The surface that this binder came to cover was a patchwork of strands, loops and short helices, with oily side chains lying among polar and charged ones. It belonged to an FKBP-type peptidyl-prolyl cis-trans isomerase from Saccharicrinis aurantiacus.

The target sequence was: MKLRGLLTPLFFTLLTVGIFTSCKKDTPNNPWDDYDLEEQLKIDAKIIEDYIAENDIDAENVAVENSEGEAVETGIYVAVTDSSHSEVYPNSDSLVEVKYKGYFTNGDVFEDTGDESIKFLLGQVIVGWRIGFTAVAEGDKATIIIPSPYAYGPVGAGPIGPNEVIIFDVELIKVSNGNISDL

The starting minibinder, 71 residues long, was: MKLALRYVLSQIDPWRSLSPEDLRRLVRYFAERADDEDIEELRRRIEEAFGDEEEKRRAALEAVEEVAAAR

Folding the sequences together gives this model.
Amino acid sequence: MKLRGLLTPLFFTLLTVGIFTSCKKDTPNNPWDDYDLEEQLKIDAKIIEDYIAENDIDAENVAVENSEGEAVETGIYVAVTDSSHSEVYPNSDSLVEVKYKGYFTNGDVFEDTGDESIKFLLGQVIVGWRIGFTAVAEGDKATIIIPSPYAYGPVGAGPIGPNEVIIFDVELIKVSNGNISDL
Amino acid sequence: MKLALRYVLSQIDPWRSLSPEDLRRLVRYFAERADDEDIEELRRRIEEAFGDEEEKRRAALEAVEEVAAAR
Repeated sequence: MKLRGLLTPLFFTLLTVGIFTSCKKDTPNNPWDDYDLEEQLKIDAKIIEDYIAENDIDAENVAVENSEGEAVETGIYVAVTDSSHSEVYPNSDSLVEVKYKGYFTNGDVFEDTGDESIKFLLGQVIVGWRIGFTAVAEGDKATIIIPSPYAYGPVGAGPIGPNEVIIFDVELIKVSNGNISDL
Repeated sequence: MKLALRYVLSQIDPWRSLSPEDLRRLVRYFAERADDEDIEELRRRIEEAFGDEEEKRRAALEAVEEVAAAR
């Protein structure tokens, strides 16, 4: 997978924020030591492709436009499982209202909203969501499959270990174009 | 929803561009959904991020305190 232009700055910004927040150099067993982003993306791509094949998922590799106007595949996969047929799509700055279940490739669930919805600004969530939701229309149900560098990376978070591929089944209830007053 | 919410609360530096009114609304929304540990961390991050912008800092902290008082 080649990540040029827009994706590259976004991806490095997220990993760089973890690196440049001054926590990296002072921690024994720093998870960024010997971290190879391109190798990890290859590992995760294999995991994701196997998952998709094993589960017969009709997912597409989401592409984004780089600074040269070229479409570049991200390695984030989205399968719309129940289309609303809406033409309303979020962008990376949208406010979205969602329900979701997050889980690992083995099916273990790490977080589930159940029937409760929540609103997020896509500019403030993990990159896999920010990009993945651009392929999800208002009212859709979808599965978003995220390689670890676009999720919680080599650091992890809570129940999510280092370098974990994570999956979300989502229902995109509403899109608002970045207006906080809608909260 | 604890994991996603904790991620959002760790990313509040971009909130510096918001008006005091928008900041109050955003802080209230997420503080209402945070547990006690995350509320304490949010308060600390607000003090750090808005140390030089008293009106915004006050708006944000008032939202946190309103939520804390309602618990």

All structures and binding effects here were computed, and only experiments could confirm them. Each mutant was built on the best design so far, the template, and compared with it.

The first replacement, tyrosine 29 to isoleucine in the binder's second helix, made the modelled interaction weaker. Neither version could be placed reliably on the target, so the comparison was uncertain and no contact explained it. Tyrosine stayed.

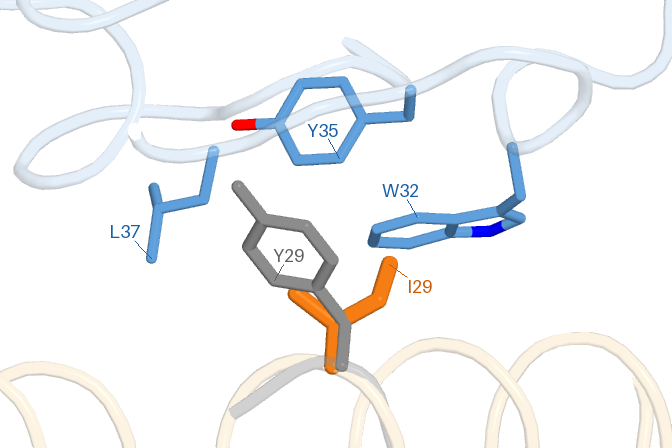
Tyrosine 29 to isoleucine, with the old binder overlaid on the new pose near target Trp32, Tyr35 and Leu37 (old side chain gray, new orange, target residues blue). Here and below, any dashes link polar atoms that lie close in one sampled model; a bond that most other predictions lack is treated as absent in the text.

Next came lysine 2 to arginine, in the opening loop, with alanine 4 to methionine, in the first helix. The modelled interaction got stronger, and a definite pose emerged. The arginine lay against the target's Glu111 and Thr113 and formed a salt bridge with Glu116. The methionine nestled among target Phe120, Val125, Ile126 and Trp129, plausibly filling greasy space beyond alanine's reach. Their shares could not be separated, and both entered the template.

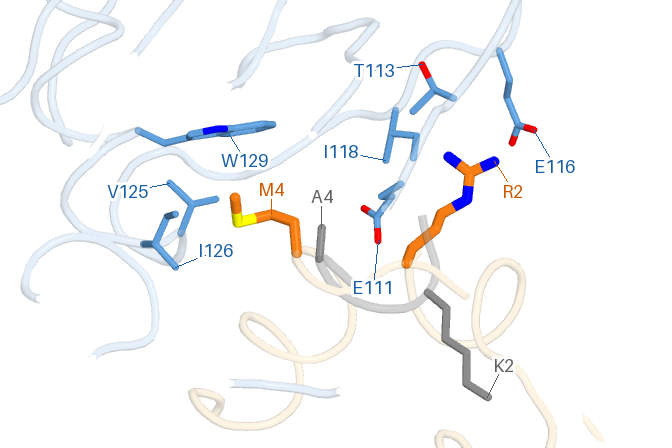
Lysine 2 to arginine and alanine 4 to methionine, with target Glu111, Glu116, Ile126 and Trp129.

Changing leucine 3 to lysine weakened the modelled interaction greatly. The leucine had rested on the target's Phe110, Pro159 and Ile160, with its backbone hydrogen-bonded to Glu111. With lysine, no dependable pose remained, probably because a charge suited that oily patch poorly. The mutant was dropped.

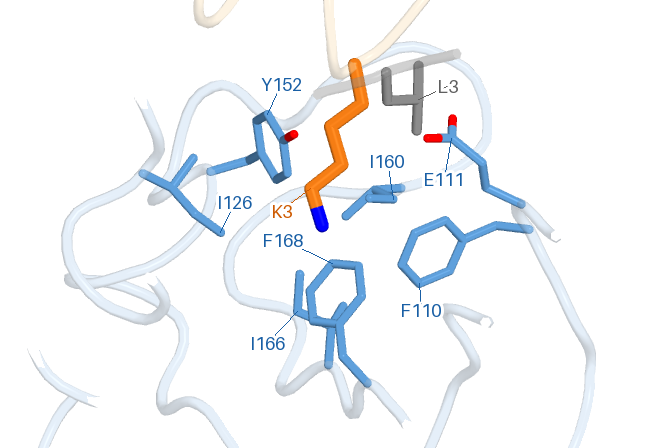
Leucine 3 to lysine, overlaid on the template's pose near target Phe110, Glu111 and Ile160.

With valine 8 to methionine and arginine 25 to alanine, the modelled interaction grew stronger. The valine had touched the target's Phe120 and Gln124; the longer methionine also reached Leu121 and Val125. In the second helix, alanine only grazed target Ile180 and Leu183, which the arginine had leaned on along with Ser181. The binder's Leu5 also settled against target Ile118 and Phe120. Wider hydrophobic contact was a likely cause, though neither replacement was tested alone. Both were kept.

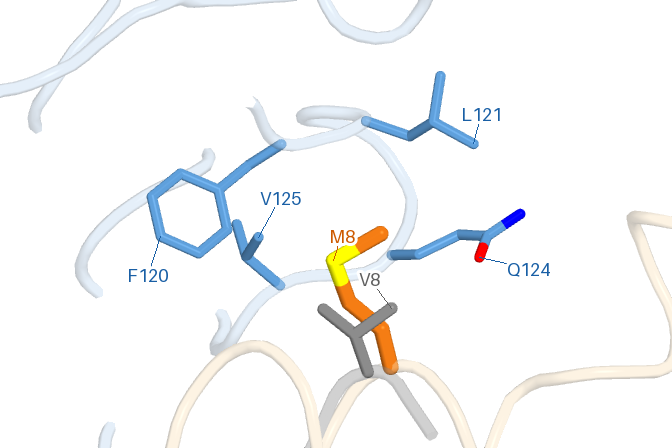
Valine 8 to methionine, with target Phe120, Leu121, Gln124 and Val125.

Proline 14 to glycine, paired with tyrosine 29 to phenylalanine, left the modelled interaction much weaker, without a trustworthy pose. The proline had only brushed the target's Gln124, while the tyrosine had lain against Lys119 and Leu183 and hydrogen-bonded to the Lys119 backbone. Glycine may have loosened the first helix, or the missing hydroxyl may have mattered. Neither was kept.

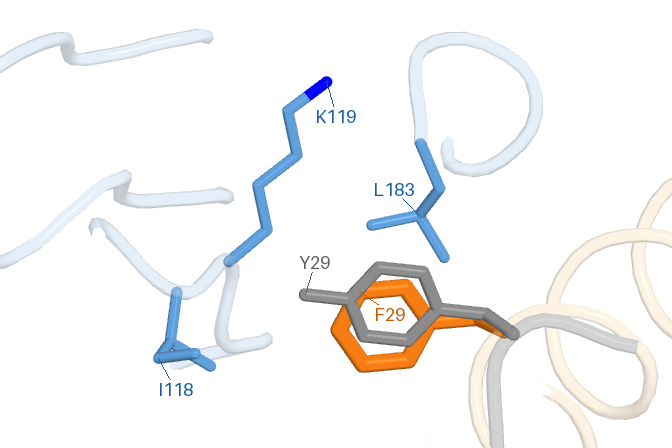
Tyrosine 29 to phenylalanine, with target Ile118, Lys119 and Leu183.

The modelled interaction also became far weaker with methionine 4 to arginine, and again the binder could not be placed with confidence. Methionine had occupied the target's hydrophobic cluster around Phe120 and Trp129, where burying a charge would presumably be costly. Methionine stayed.

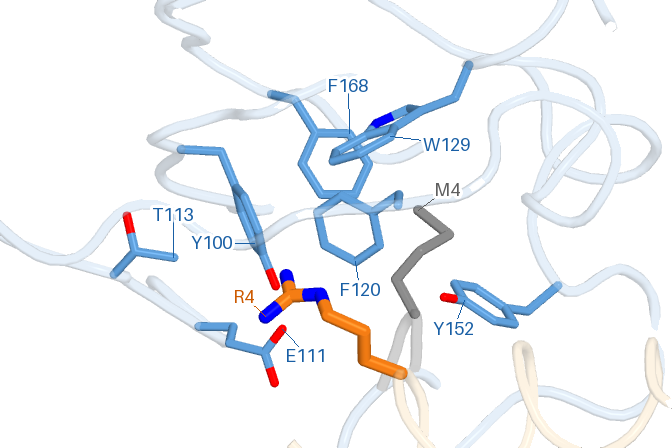
Methionine 4 to arginine, overlaid on the template's pose near target Phe120, Trp129 and Tyr152.

Proline 14 to lysine, at the far end of the first helix, strengthened the modelled interaction. Where proline had hardly met the target, lysine lay along Gln124 and hydrogen-bonded to the backbone of Gly123. The binder's Leu3 also gained side-chain contact with target Glu111. A long side chain with a donor at its tip seemed to suit this polar loop, and the mutant became the template.

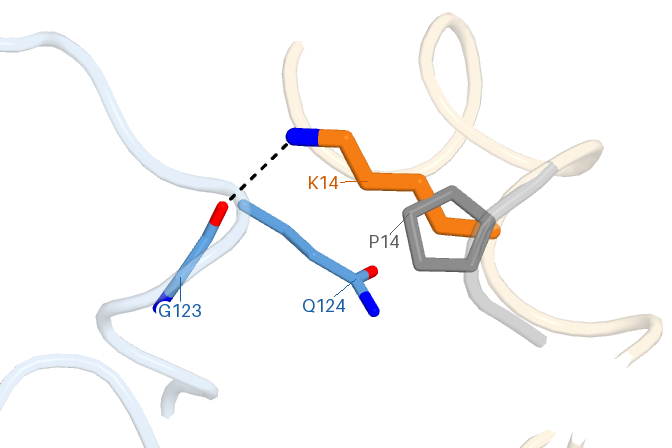
Proline 14 to lysine, with target Gly123 and Gln124.

Taking leucine 5 to phenylalanine gave a much weaker modelled interaction. The ring still touched the target's Ile118 and Phe120, but the binder's Arg2 lost a hydrogen bond to the target's Asp112 backbone, and binder Tyr7 and Met8 parted from target Gln124 and Leu121, respectively. The extra bulk may have propped the helix away. Leucine was retained.

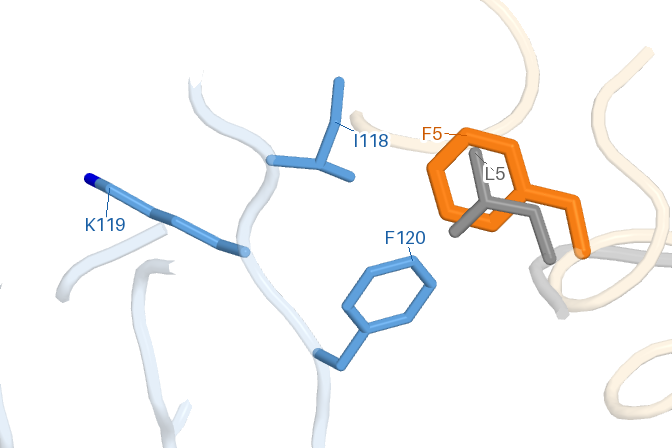
Leucine 5 to phenylalanine, with target Ile118, Lys119 and Phe120.

When methionine 4 to leucine was combined with leucine 5 to tyrosine, the modelled interaction weakened sharply. Both original residues had pressed against the target's Phe120, and the mutant had no credible pose. Either branching at position 4 or a ring at position 5 could have spoiled the fit, and the pair was discarded.

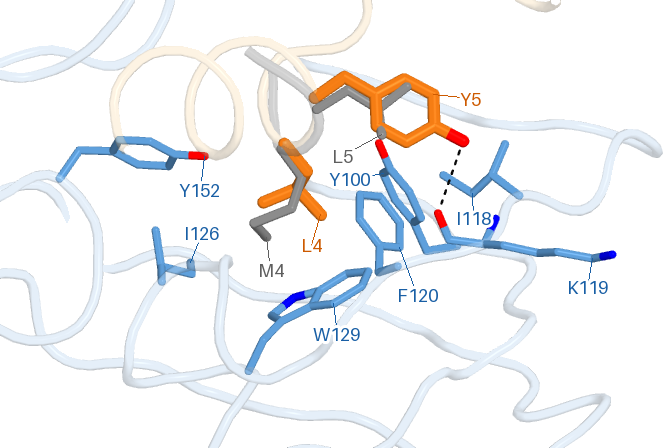
Methionine 4 to leucine and leucine 5 to tyrosine, with target Ile118, Phe120 and Trp129.

Leucine 18 to tyrosine, in the loop after the first helix, made the modelled interaction stronger. Leucine had just skimmed the target's Ile180; tyrosine lay against it and hydrogen-bonded to Gln124. A ring carrying a hydroxyl could serve both kinds of neighbour, which apparently outweighed binder Lys14 easing off target Gln124 and binder Leu26 leaving target Leu121. The tyrosine joined the template.

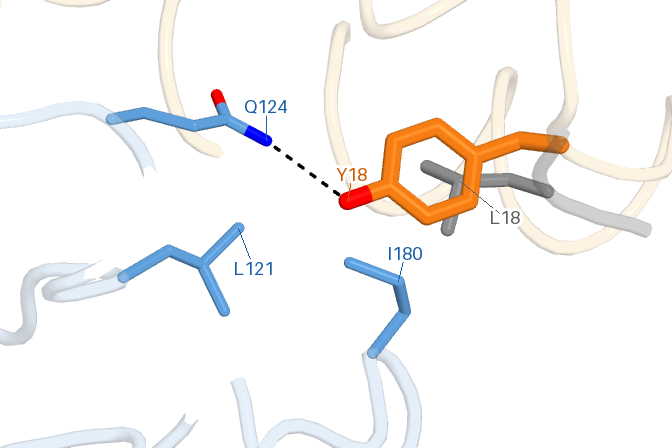
Leucine 18 to tyrosine, with target Leu121, Gln124 and Ile180.

A far weaker modelled interaction followed leucine 3 to alanine with tyrosine 29 to leucine. The alanine kept the backbone bond to the target's Glu111 and touched Tyr152, but gave up Phe110, Ala157, Pro159 and Ile160. The new leucine still met target Lys119, without the hydrogen bond or the Leu183 contact. The binder's Glu21 also approached the like-charged target Asp182. Either replacement could have been responsible, and neither was adopted.

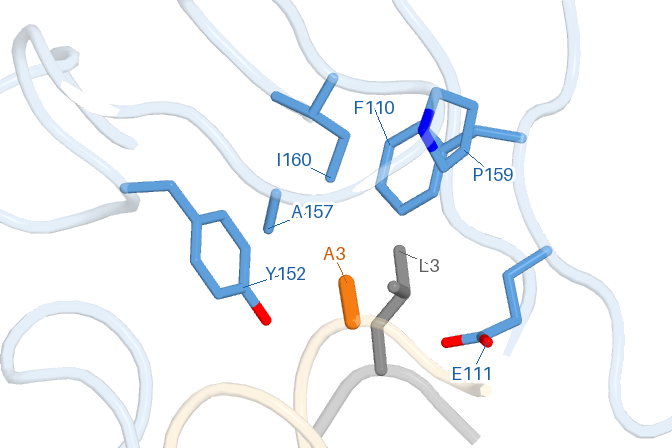
Leucine 3 to alanine, with target Phe110, Tyr152, Pro159 and Ile160.

Arginine 2 to tyrosine, together with tyrosine 18 back to leucine, weakened the modelled interaction. At position 2, a hydrogen bond to the target's Glu116 replaced the salt bridge, and the bond to the Asp112 backbone disappeared. Position 18 lost its bond to target Gln124 and most of its hold on Ile180. Undoing that earlier gain might alone have explained the result. The template stood.

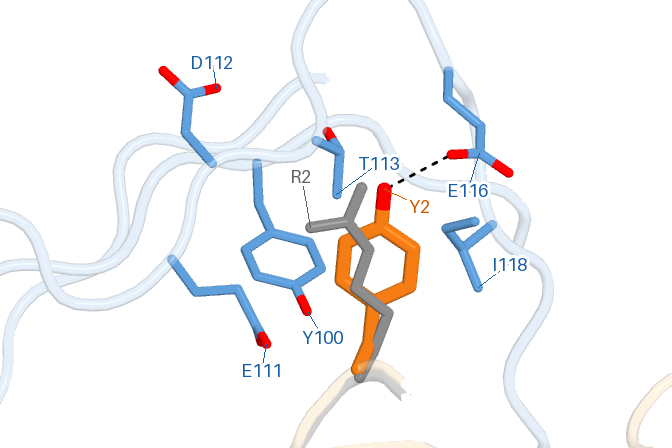
Arginine 2 to tyrosine, with target Glu111, Asp112, Thr113 and Glu116.

The mutant carrying methionine 4 to tyrosine and methionine 8 to leucine had a much weaker modelled interaction, and its pose shifted. The tyrosine touched the target's Ile118 and Phe120 but missed Val125, Ile126 and Trp129, while the leucine kept only Gln124. The flexible methionines had probably fitted where these shapes could not, though the blame could not be divided. Both methionines stayed.

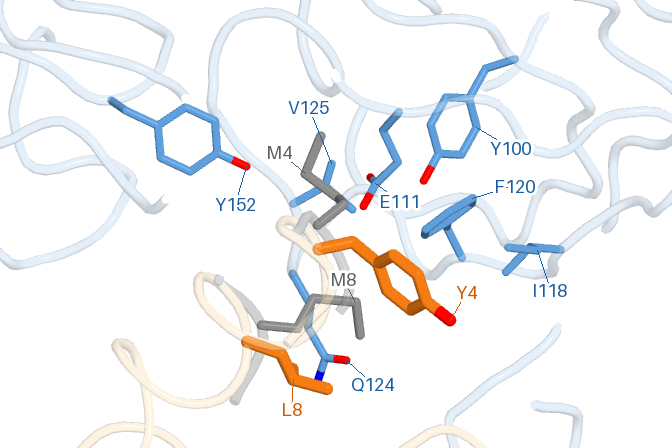
Methionine 4 to tyrosine and methionine 8 to leucine, with target Ile118, Phe120, Gln124 and Val125.

Arginine 2 to tryptophan left the modelled interaction about the same. The salt bridge to the target's Glu116 and the bond to the Asp112 backbone vanished, but the ring spread across both residues and Glu111, Thr113 and Ile118. Broad contact evidently could stand in for charge here. The template kept its arginine.

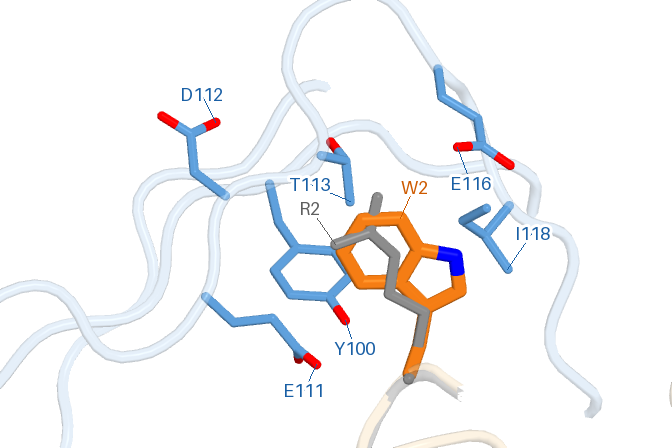
Arginine 2 to tryptophan, with target Glu111, Asp112, Glu116 and Ile118.

On its own, leucine 5 to tyrosine made the modelled interaction far weaker. As with phenylalanine, contact with the target's Ile118 and Phe120 survived, while binder Arg2 lost its bond to target Asp112 and binder Met8 left target Leu121. This again suggested crowding, and might have accounted for the earlier pairing with leucine at position 4. It was not carried forward.

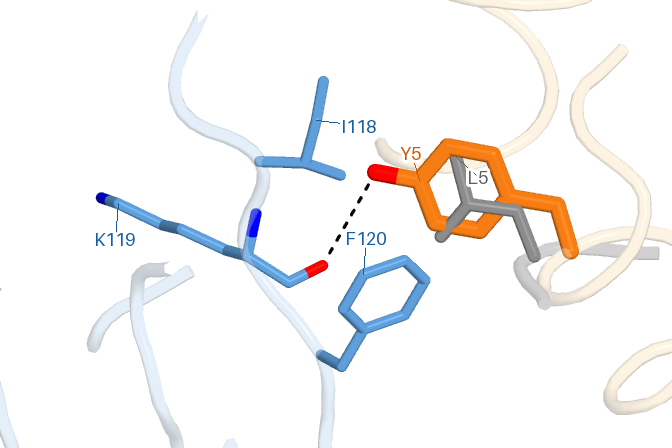
Leucine 5 to tyrosine, with target Ile118, Lys119 and Phe120.

With leucine 26 to isoleucine, in the second helix, the modelled interaction was essentially unchanged. Both isomers rested on the target's Ile180 and Leu183, so that patch seemed tolerant of either branching pattern. Leucine remained.

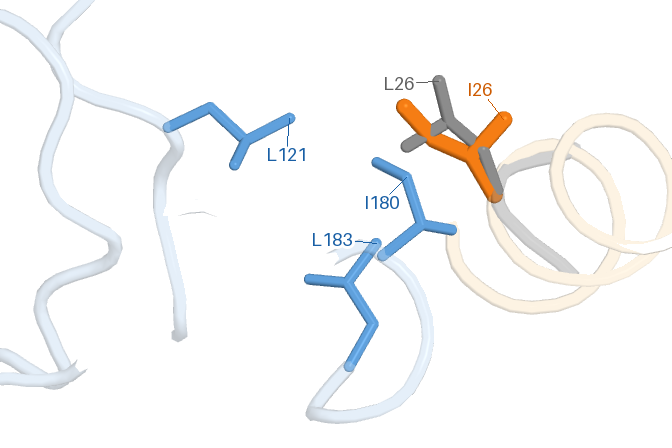
Leucine 26 to isoleucine, with target Leu121, Ile180 and Leu183.

Leucine 5 to glutamate plus leucine 26 to alanine weakened the modelled interaction substantially. Glutamate scarcely reached the target's Ile118 and Phe120, and alanine kept Ile180 but lost Leu183. Binder Arg2 again lost its bond to target Asp112. A charge against an oily surface and a shortened side chain were both plausible causes, and the mutant was set aside.

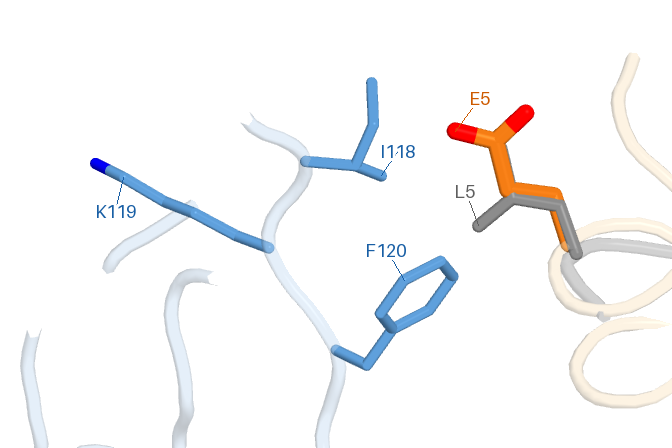
Leucine 5 to glutamate, with target Ile118, Lys119 and Phe120.

The best design was therefore the template carrying Arg2, Met4, Met8, Lys14, Tyr18 and Ala25. Its modelled interaction was far stronger than at the start, and its interface was confidently predicted.

Its sequence was: MRLMLRYMLSQIDKWRSYSPEDLRALVRYFAERADDEDIEELRRRIEEAFGDEEEKRRAALEAVEEVAAAR

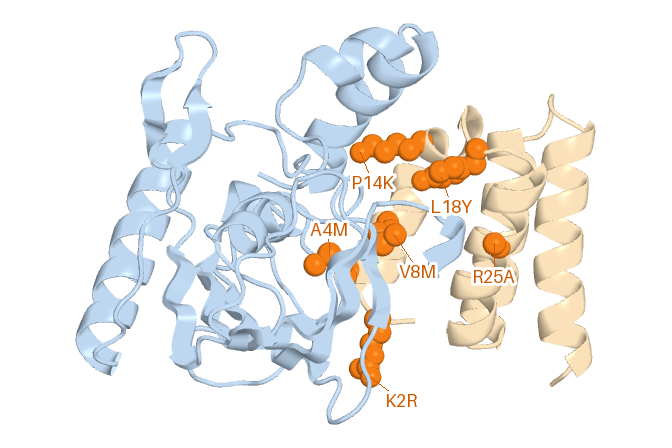
The final complex, with the target pale blue, the binder pale orange and side chains that differ from the start as orange spheres.

What the predictions favored on this target was, above all, a closely fitted hydrophobic face on the binder's first helix. That meant leucine at position 3 against the target's Phe110, Pro159 and Ile160, methionine at 4 reaching Ile126 and Trp129, leucine at 5 on Ile118 and Phe120, and methionine at 8 extending to Leu121 and Val125. Binder Tyr7 and Trp15 also met target Gln124, but were never varied.

Around that core, the predictions favored a large side chain at position 2, arginine or tryptophan, and long hydrogen-bonding ones at 14 and 18: lysine toward the target's Gly123 and tyrosine toward Gln124. Leucine or isoleucine served at 26, and tyrosine at 29 was worth keeping, although its role was never isolated in a reliable pose. The clearest things to avoid were positive charges at positions 3 and 4 and aromatic rings at position 5.